# Designing a minibinder for yeast ribosomal protein eS19A

The target is small ribosomal subunit protein eS19A from Saccharomyces cerevisiae.

Target sequence: PGVSVRDVAAQDFINAYASFLQRQGKLEVPGYVDIVKTSSGNEMPPQDAEGWFYKRAASVARHIYMRKQVGVGKLNKLYGGAKSRGVRPYKHIDASGSINRKVLQALEKIGIVEISPKGGRRISENGQRDLDRIAAQTLEEDE

Starting binder sequence: PPHLSEAELEEEYRRARAEVREIVRLYRRTGDKREMNRLLNAVYRGSVFSWDQIMMIFFHLLFQ

Computed backbone of the complex, before any changes:
Amino acid sequence: PGVSVRDVAAQDFINAYASFLQRQGKLEVPGYVDIVKTSSGNEMPPQDAEGWFYKRAASVARHIYMRKQVGVGKLNKLYGGAKSRGVRPYKHIDASGSINRKVLQALEKIGIVEISPKGGRRISENGQRDLDRIAAQTLEEDE
Amino acid sequence: PPHLSEAELEEEYRRARAEVREIVRLYRRTGDKREMNRLLNAVYRGSVFSWDQIMMIFFHLLFQ
């Protein structure tokens, strides 16, 4: 049977797709300039800002894939708020709205998500194909 | 997470934000991604906040 994003554990998919987005190099990270291109022997630790943005983008793309359409407001609620994460956030730290908007814009620019006819965002045909391909690859490597 | 009062958490946030703001300013001047990440990791290790929380501060300031 065919493999879809729904068949892969969320974290495994997010890590794989984030890595793909970073290797592909087409997803724009706002304010990120490529002045220093080479870090000899630099296997970026999990704690790097660029990697974090790609993981957020992968997470957002996966969420939109899972639903028919997603409004920006609902997306912001999913990534904001202390109660949903069990950690007490300080209110000044929760900047999900501005970050999610930038992530959506970047994903739209490369054709992964699109404006839904009824409003909000949905996965594009190209996006669905790409994410399903990543899901299939992820399960093959994890066998 | 630490058990901090609201006042203590506000002070910790203010400190982390100030440090991250200076990192953003430096990165905008130099474009040095390796140094940026090194400094952000130092802020993370010296603060009570998770990496996600430090990243939210960072990108919020970077996008301004």

However plausible they look, the structures and binding effects described here are all predictions, not measurements.

1. With R34E and N37D, predicted binding is essentially unchanged. Both sit in the binder's second helix. R34 only grazes target S40, whereas E34 rests against S39 and hydrogen-bonds to the backbone of G41. D37 keeps the asparagine's hydrogen bond to the backbone of target A49, but puts a negative charge beside target D48. The gains and costs may cancel, and the starting binder remains the parent sequence.

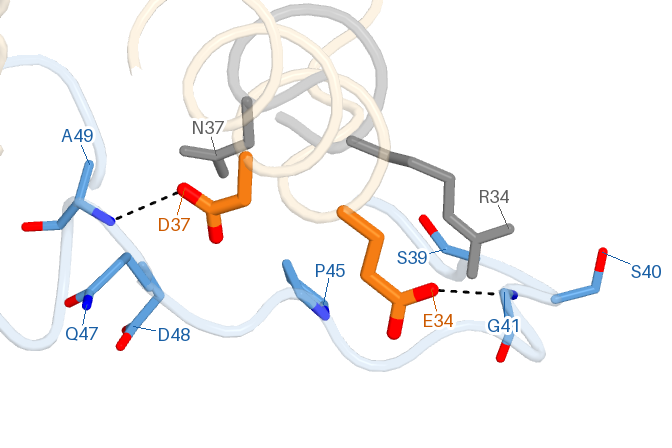
N37D and R34E near target S39, G41, D48 and A49, with old side chains in gray, new ones in orange and target residues in blue. Each close-up shows one of several predicted models, with close polar atoms joined by dashes; some don't hold up in repeat predictions, and the text doesn't count them.

2. G31D and W51S make the design far less likely to bind, by the model. In the parent sequence, the loop residue G31 brushes target I35, and W51 in helix 3 lies against target Q47 and D48. Serine cannot replace that broad ring, and aspartate may strain a loop that suits glycine. No reliable complex is predicted, so either could be responsible.

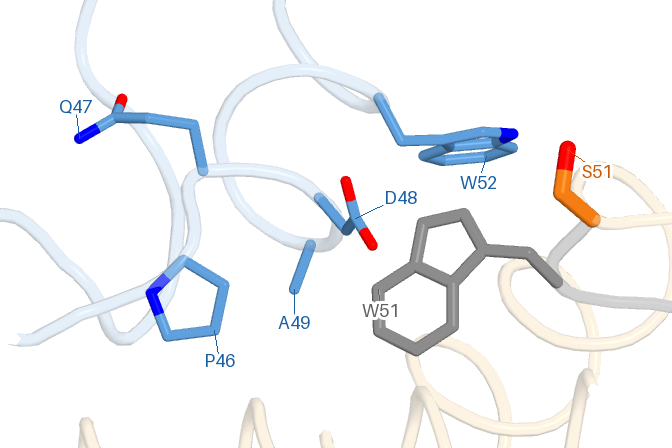
W51S beside target Q47, D48 and A49.

3. Predicted affinity decreases sharply with L40E and W51Y. Binder L40, in helix 2, makes only glancing contact with target A49, but a charge there could disturb the binder's own packing. Tyrosine offers target Q47 and D48 a smaller ring than tryptophan does, and the model cannot place this binder with confidence. Both designs that replace W51 fare badly, although neither isolates it.

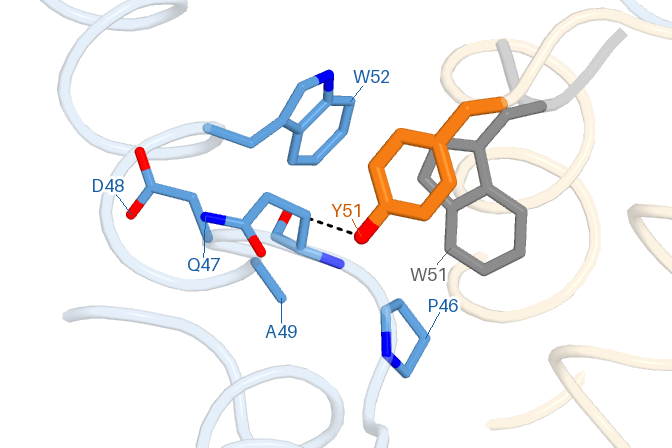
W51Y beside target Q47, D48 and A49.

4. The design carrying D32I and D52Y is predicted to bind much more weakly. Binder D32 sits in a loop with no steady target contact, while D52 in helix 3 hydrogen-bonds to target W52. Swapping that compact acceptor for a bulky ring seems the likelier problem, but there is no dependable complex to inspect, and the loop change may contribute.

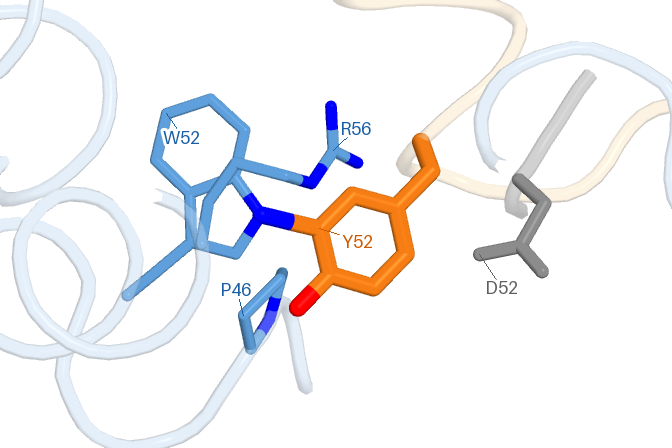
Binder D52Y with target P46, W52 and R56.

5. R34E and Q53E together reduce predicted binding. Binder Q53, in helix 3, leans on target I93. E53 keeps that contact, adds target G81 and A82, and hydrogen-bonds to the backbone of K83, while binder E34 only skims target T38. Elsewhere, binder E10, Y27 and K33 lose contacts with target Y90, V33 and Y32, respectively. Those losses may outweigh the local gains.

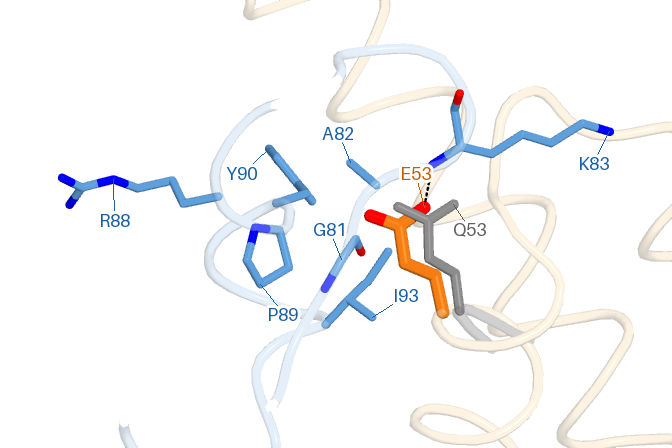
Q53E among target G81, A82, K83 and I93.

6. With N37K and M55I, the design is much less likely to bind, by the model. The parent sequence holds target A49 in two ways: N37 hydrogen-bonds to its backbone, and M55 in helix 3 nestles against it and target W52. Lysine might seem a good partner for nearby target D48, but it is long and cannot accept a hydrogen bond. Branched isoleucine, meanwhile, lacks methionine's flexible reach. Either could explain why no convincing complex emerges.

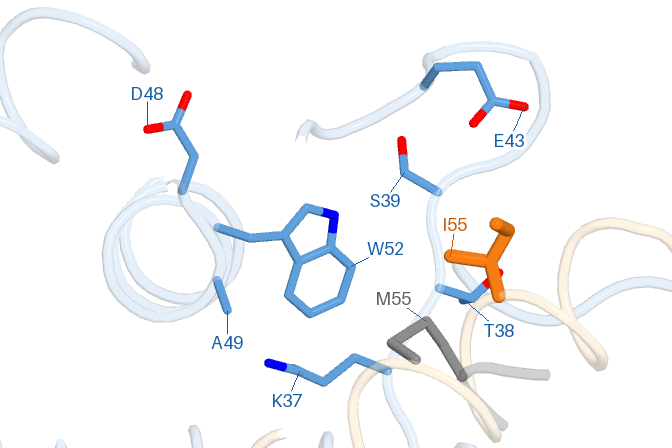
M55I next to target D48, A49 and W52.

7. Predicted affinity increases with Y44W and M56E. In helix 2, W44 lies against target Q47 just as the tyrosine does. The contacts change more in helix 3, where M56 simply touches target W52, I93 and I99. E56 retains the two isoleucines, forms salt bridges with target R56 and R85, and hydrogen-bonds to S96 and the backbone of A95 and S96. Glutamate probably suits this patch because its carbon stem can meet the nonpolar residues while its tip reaches positive charges, though W44 may share the credit. Both substitutions enter the parent sequence.

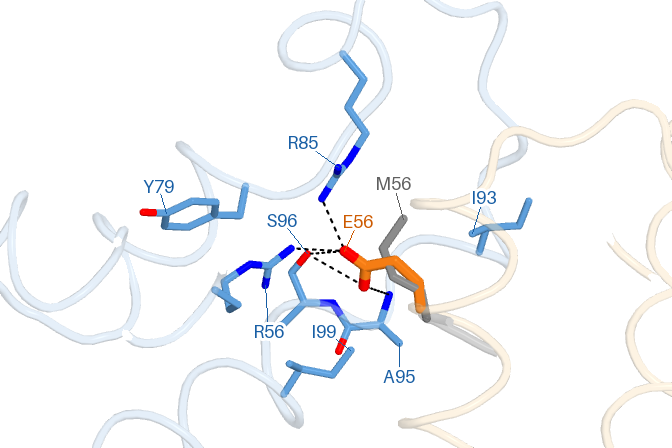
Binder M56E among target R56, R85, I93, A95, S96 and I99.

8. K33W and R34L probably reduce predicted binding. In the current parent sequence, these helix 2 residues each hydrogen-bond to the target backbone, K33 at Y32 and R34 at E43. W33 spreads across target Y32, I35 and E50 and hydrogen-bonds to E50, but L34 hardly reaches the neighboring target loop, and binder M36 loses touch with Y32. The larger ring may not make up for the lost backbone bonds. Neither substitution is kept.

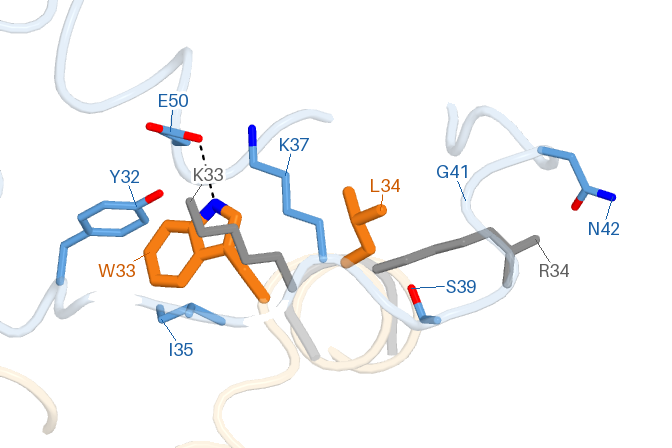
K33W and R34L near target Y32, I35, S39, G41 and E50.

9. The design with Y27F and F58Y is predicted to bind more tightly. In effect, one hydroxyl leaves helix 1 and another appears on helix 3. Binder Y27 only brushes target G31, Y32 and V33, whereas F27 settles against Y32. Binder F58 touches target Y32 and A49, and Y58 keeps the A49 contact while hydrogen-bonding to Y32. Binder L62 also meets Y32, and K33 gains a salt bridge with target E50. A better fit around the target tyrosine is a reasonable explanation, and the pair is carried forward.

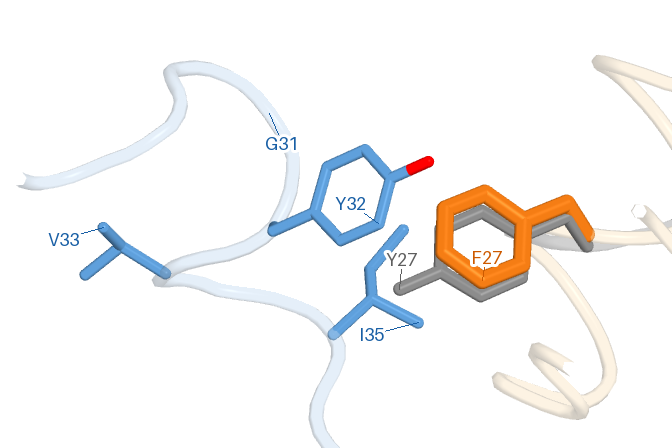
Y27F alongside target G31, Y32, V33 and I35.

10. Predicted binding is greatly reduced by W44Q and Q53Y. In the parent sequence, W44 covers target Q47 and R85, with a backbone hydrogen bond to R85, and Q53 touches target I93. Glutamine gives up the wide aromatic surface at 44, while tyrosine may crowd position 53. The model finds no trustworthy arrangement, and the two effects cannot be separated.

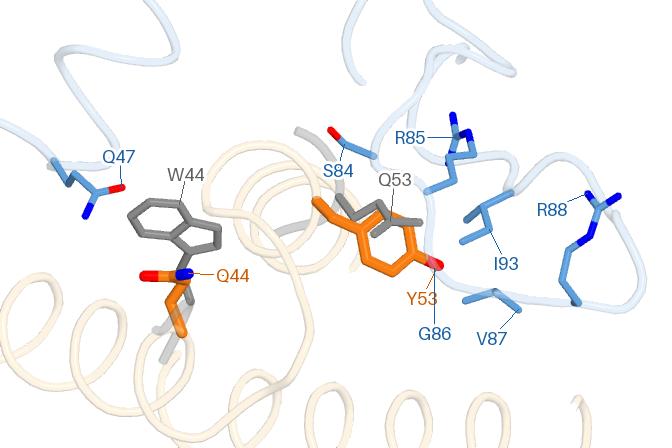
Q53Y and W44Q near target Q47, R85 and I93.

11. N41W and F49Q bring a large decrease in predicted affinity. Binder N41, in helix 2, hydrogen-bonds to the backbone of target Q47, but W41 loses that bond and lies against P45 and P46 instead. In a binder loop, F49 touches target Y90, whereas Q49 finds no lasting partner. The whole binder shifts, separating its Y13 from target Y90 and its F27 from target Y32. New contacts form elsewhere, but apparently do not compensate.

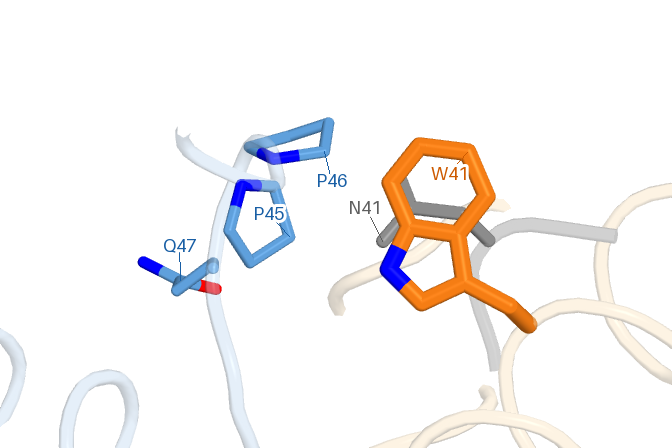
N41W beside target P45, P46 and Q47.

12. With E10N and D52W, the binder is predicted to bind far more weakly. Both substitutions replace a hydrogen-bond acceptor: E10 in helix 1 pairs with target Y90, and D52 with target W52. No clear binding geometry is predicted. As in design 4, a large aromatic at binder position 52 accompanies a steep drop, suggesting that the small aspartate matters, although it is never changed alone.

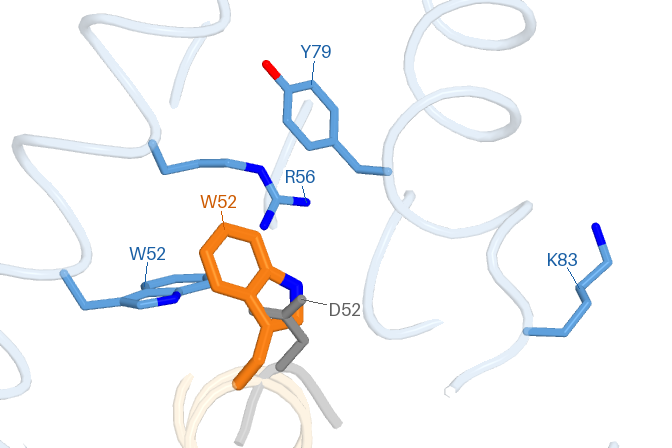
Binder D52W with target W52, R56, Y79 and K83.

13. R34T and N37I leave the design far less likely to bind, by the model. Binder R34 stretches along target S39, G41 and M44 and hydrogen-bonds to the G41 backbone, which threonine is probably too short to reach. Binder N37 hydrogen-bonds to target D48 and the A49 backbone, which an isoleucine side chain cannot do. The new complex is too uncertain to interpret, but designs 1 and 6 also fit a preference for a short, polar acceptor at 37.

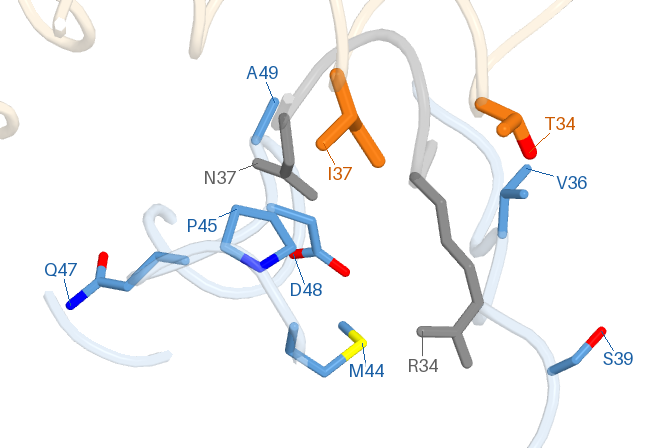
N37I and R34T near target S39, M44, P45, D48 and A49.

14. Predicted binding is improved with E11A and M36N. Position 11 in helix 1 has no steady target contact before or after, and in helix 2, N36 touches target Y32 more lightly than M36 does. Elsewhere, binder L9 and F49 pick up target V87 and K33 settles against target E50, while Q53 leaves target I93. Contacts at the substituted positions do not explain the gain. Both substitutions are kept.

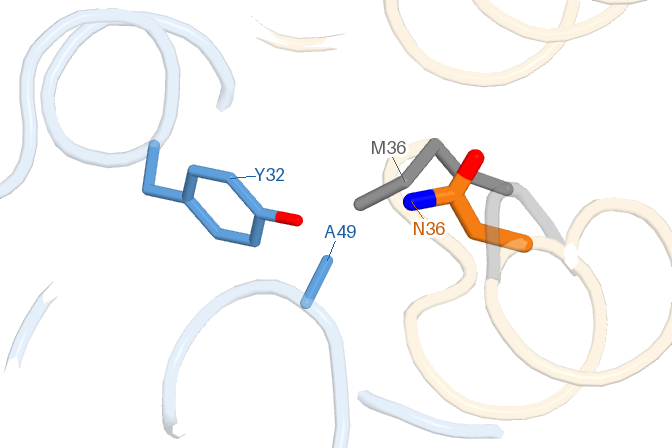
M36N near target Y32 and A49.

Design 14 is the best of the series and is predicted to bind far more tightly than the starting binder. It carries E11A, Y27F, M36N, Y44W, M56E and F58Y.

Final binder sequence: PPHLSEAELEAEYRRARAEVREIVRLFRRTGDKRENNRLLNAVWRGSVFSWDQIMEIYFHLLFQ

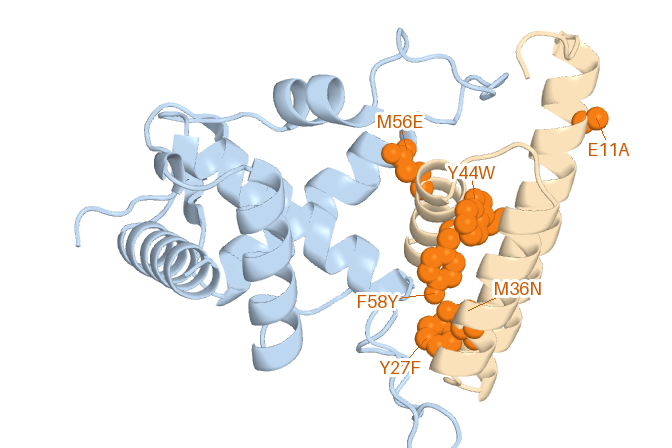
The final complex, with the target in pale blue, the binder in pale orange and side chains that differ from the start as orange spheres.

The predictions favor a binder whose third helix carries much of the interface. Nonpolar M55, F59 and F63 cover the target surface formed by A49, W52, F53 and I99. Beside them, the preferred residues are acidic: a compact aspartate at 52 to hydrogen-bond with target W52, and a glutamate at 56 to meet target R56 and S96.

Around that center, the modelled binder encloses target Y32 with F27, K33, Y58 and L62, with Y58 supplying a hydrogen bond and K33 pairing with target E50. A short polar residue at binder position 37 holds the backbone of target A49, while binder L9, Y13 and F49 rest on the target loop from V87 to Y90.

Because the substitutions come in pairs, what to avoid is an inference. The predictions disfavor designs with bulky aromatics at binder positions 41, 52 or 53, lysine or isoleucine at 37, glutamine in place of the rings at 44 or 49, or smaller replacements for W51. They tend to favor side chains that match the local shape and charge while preserving existing hydrogen bonds.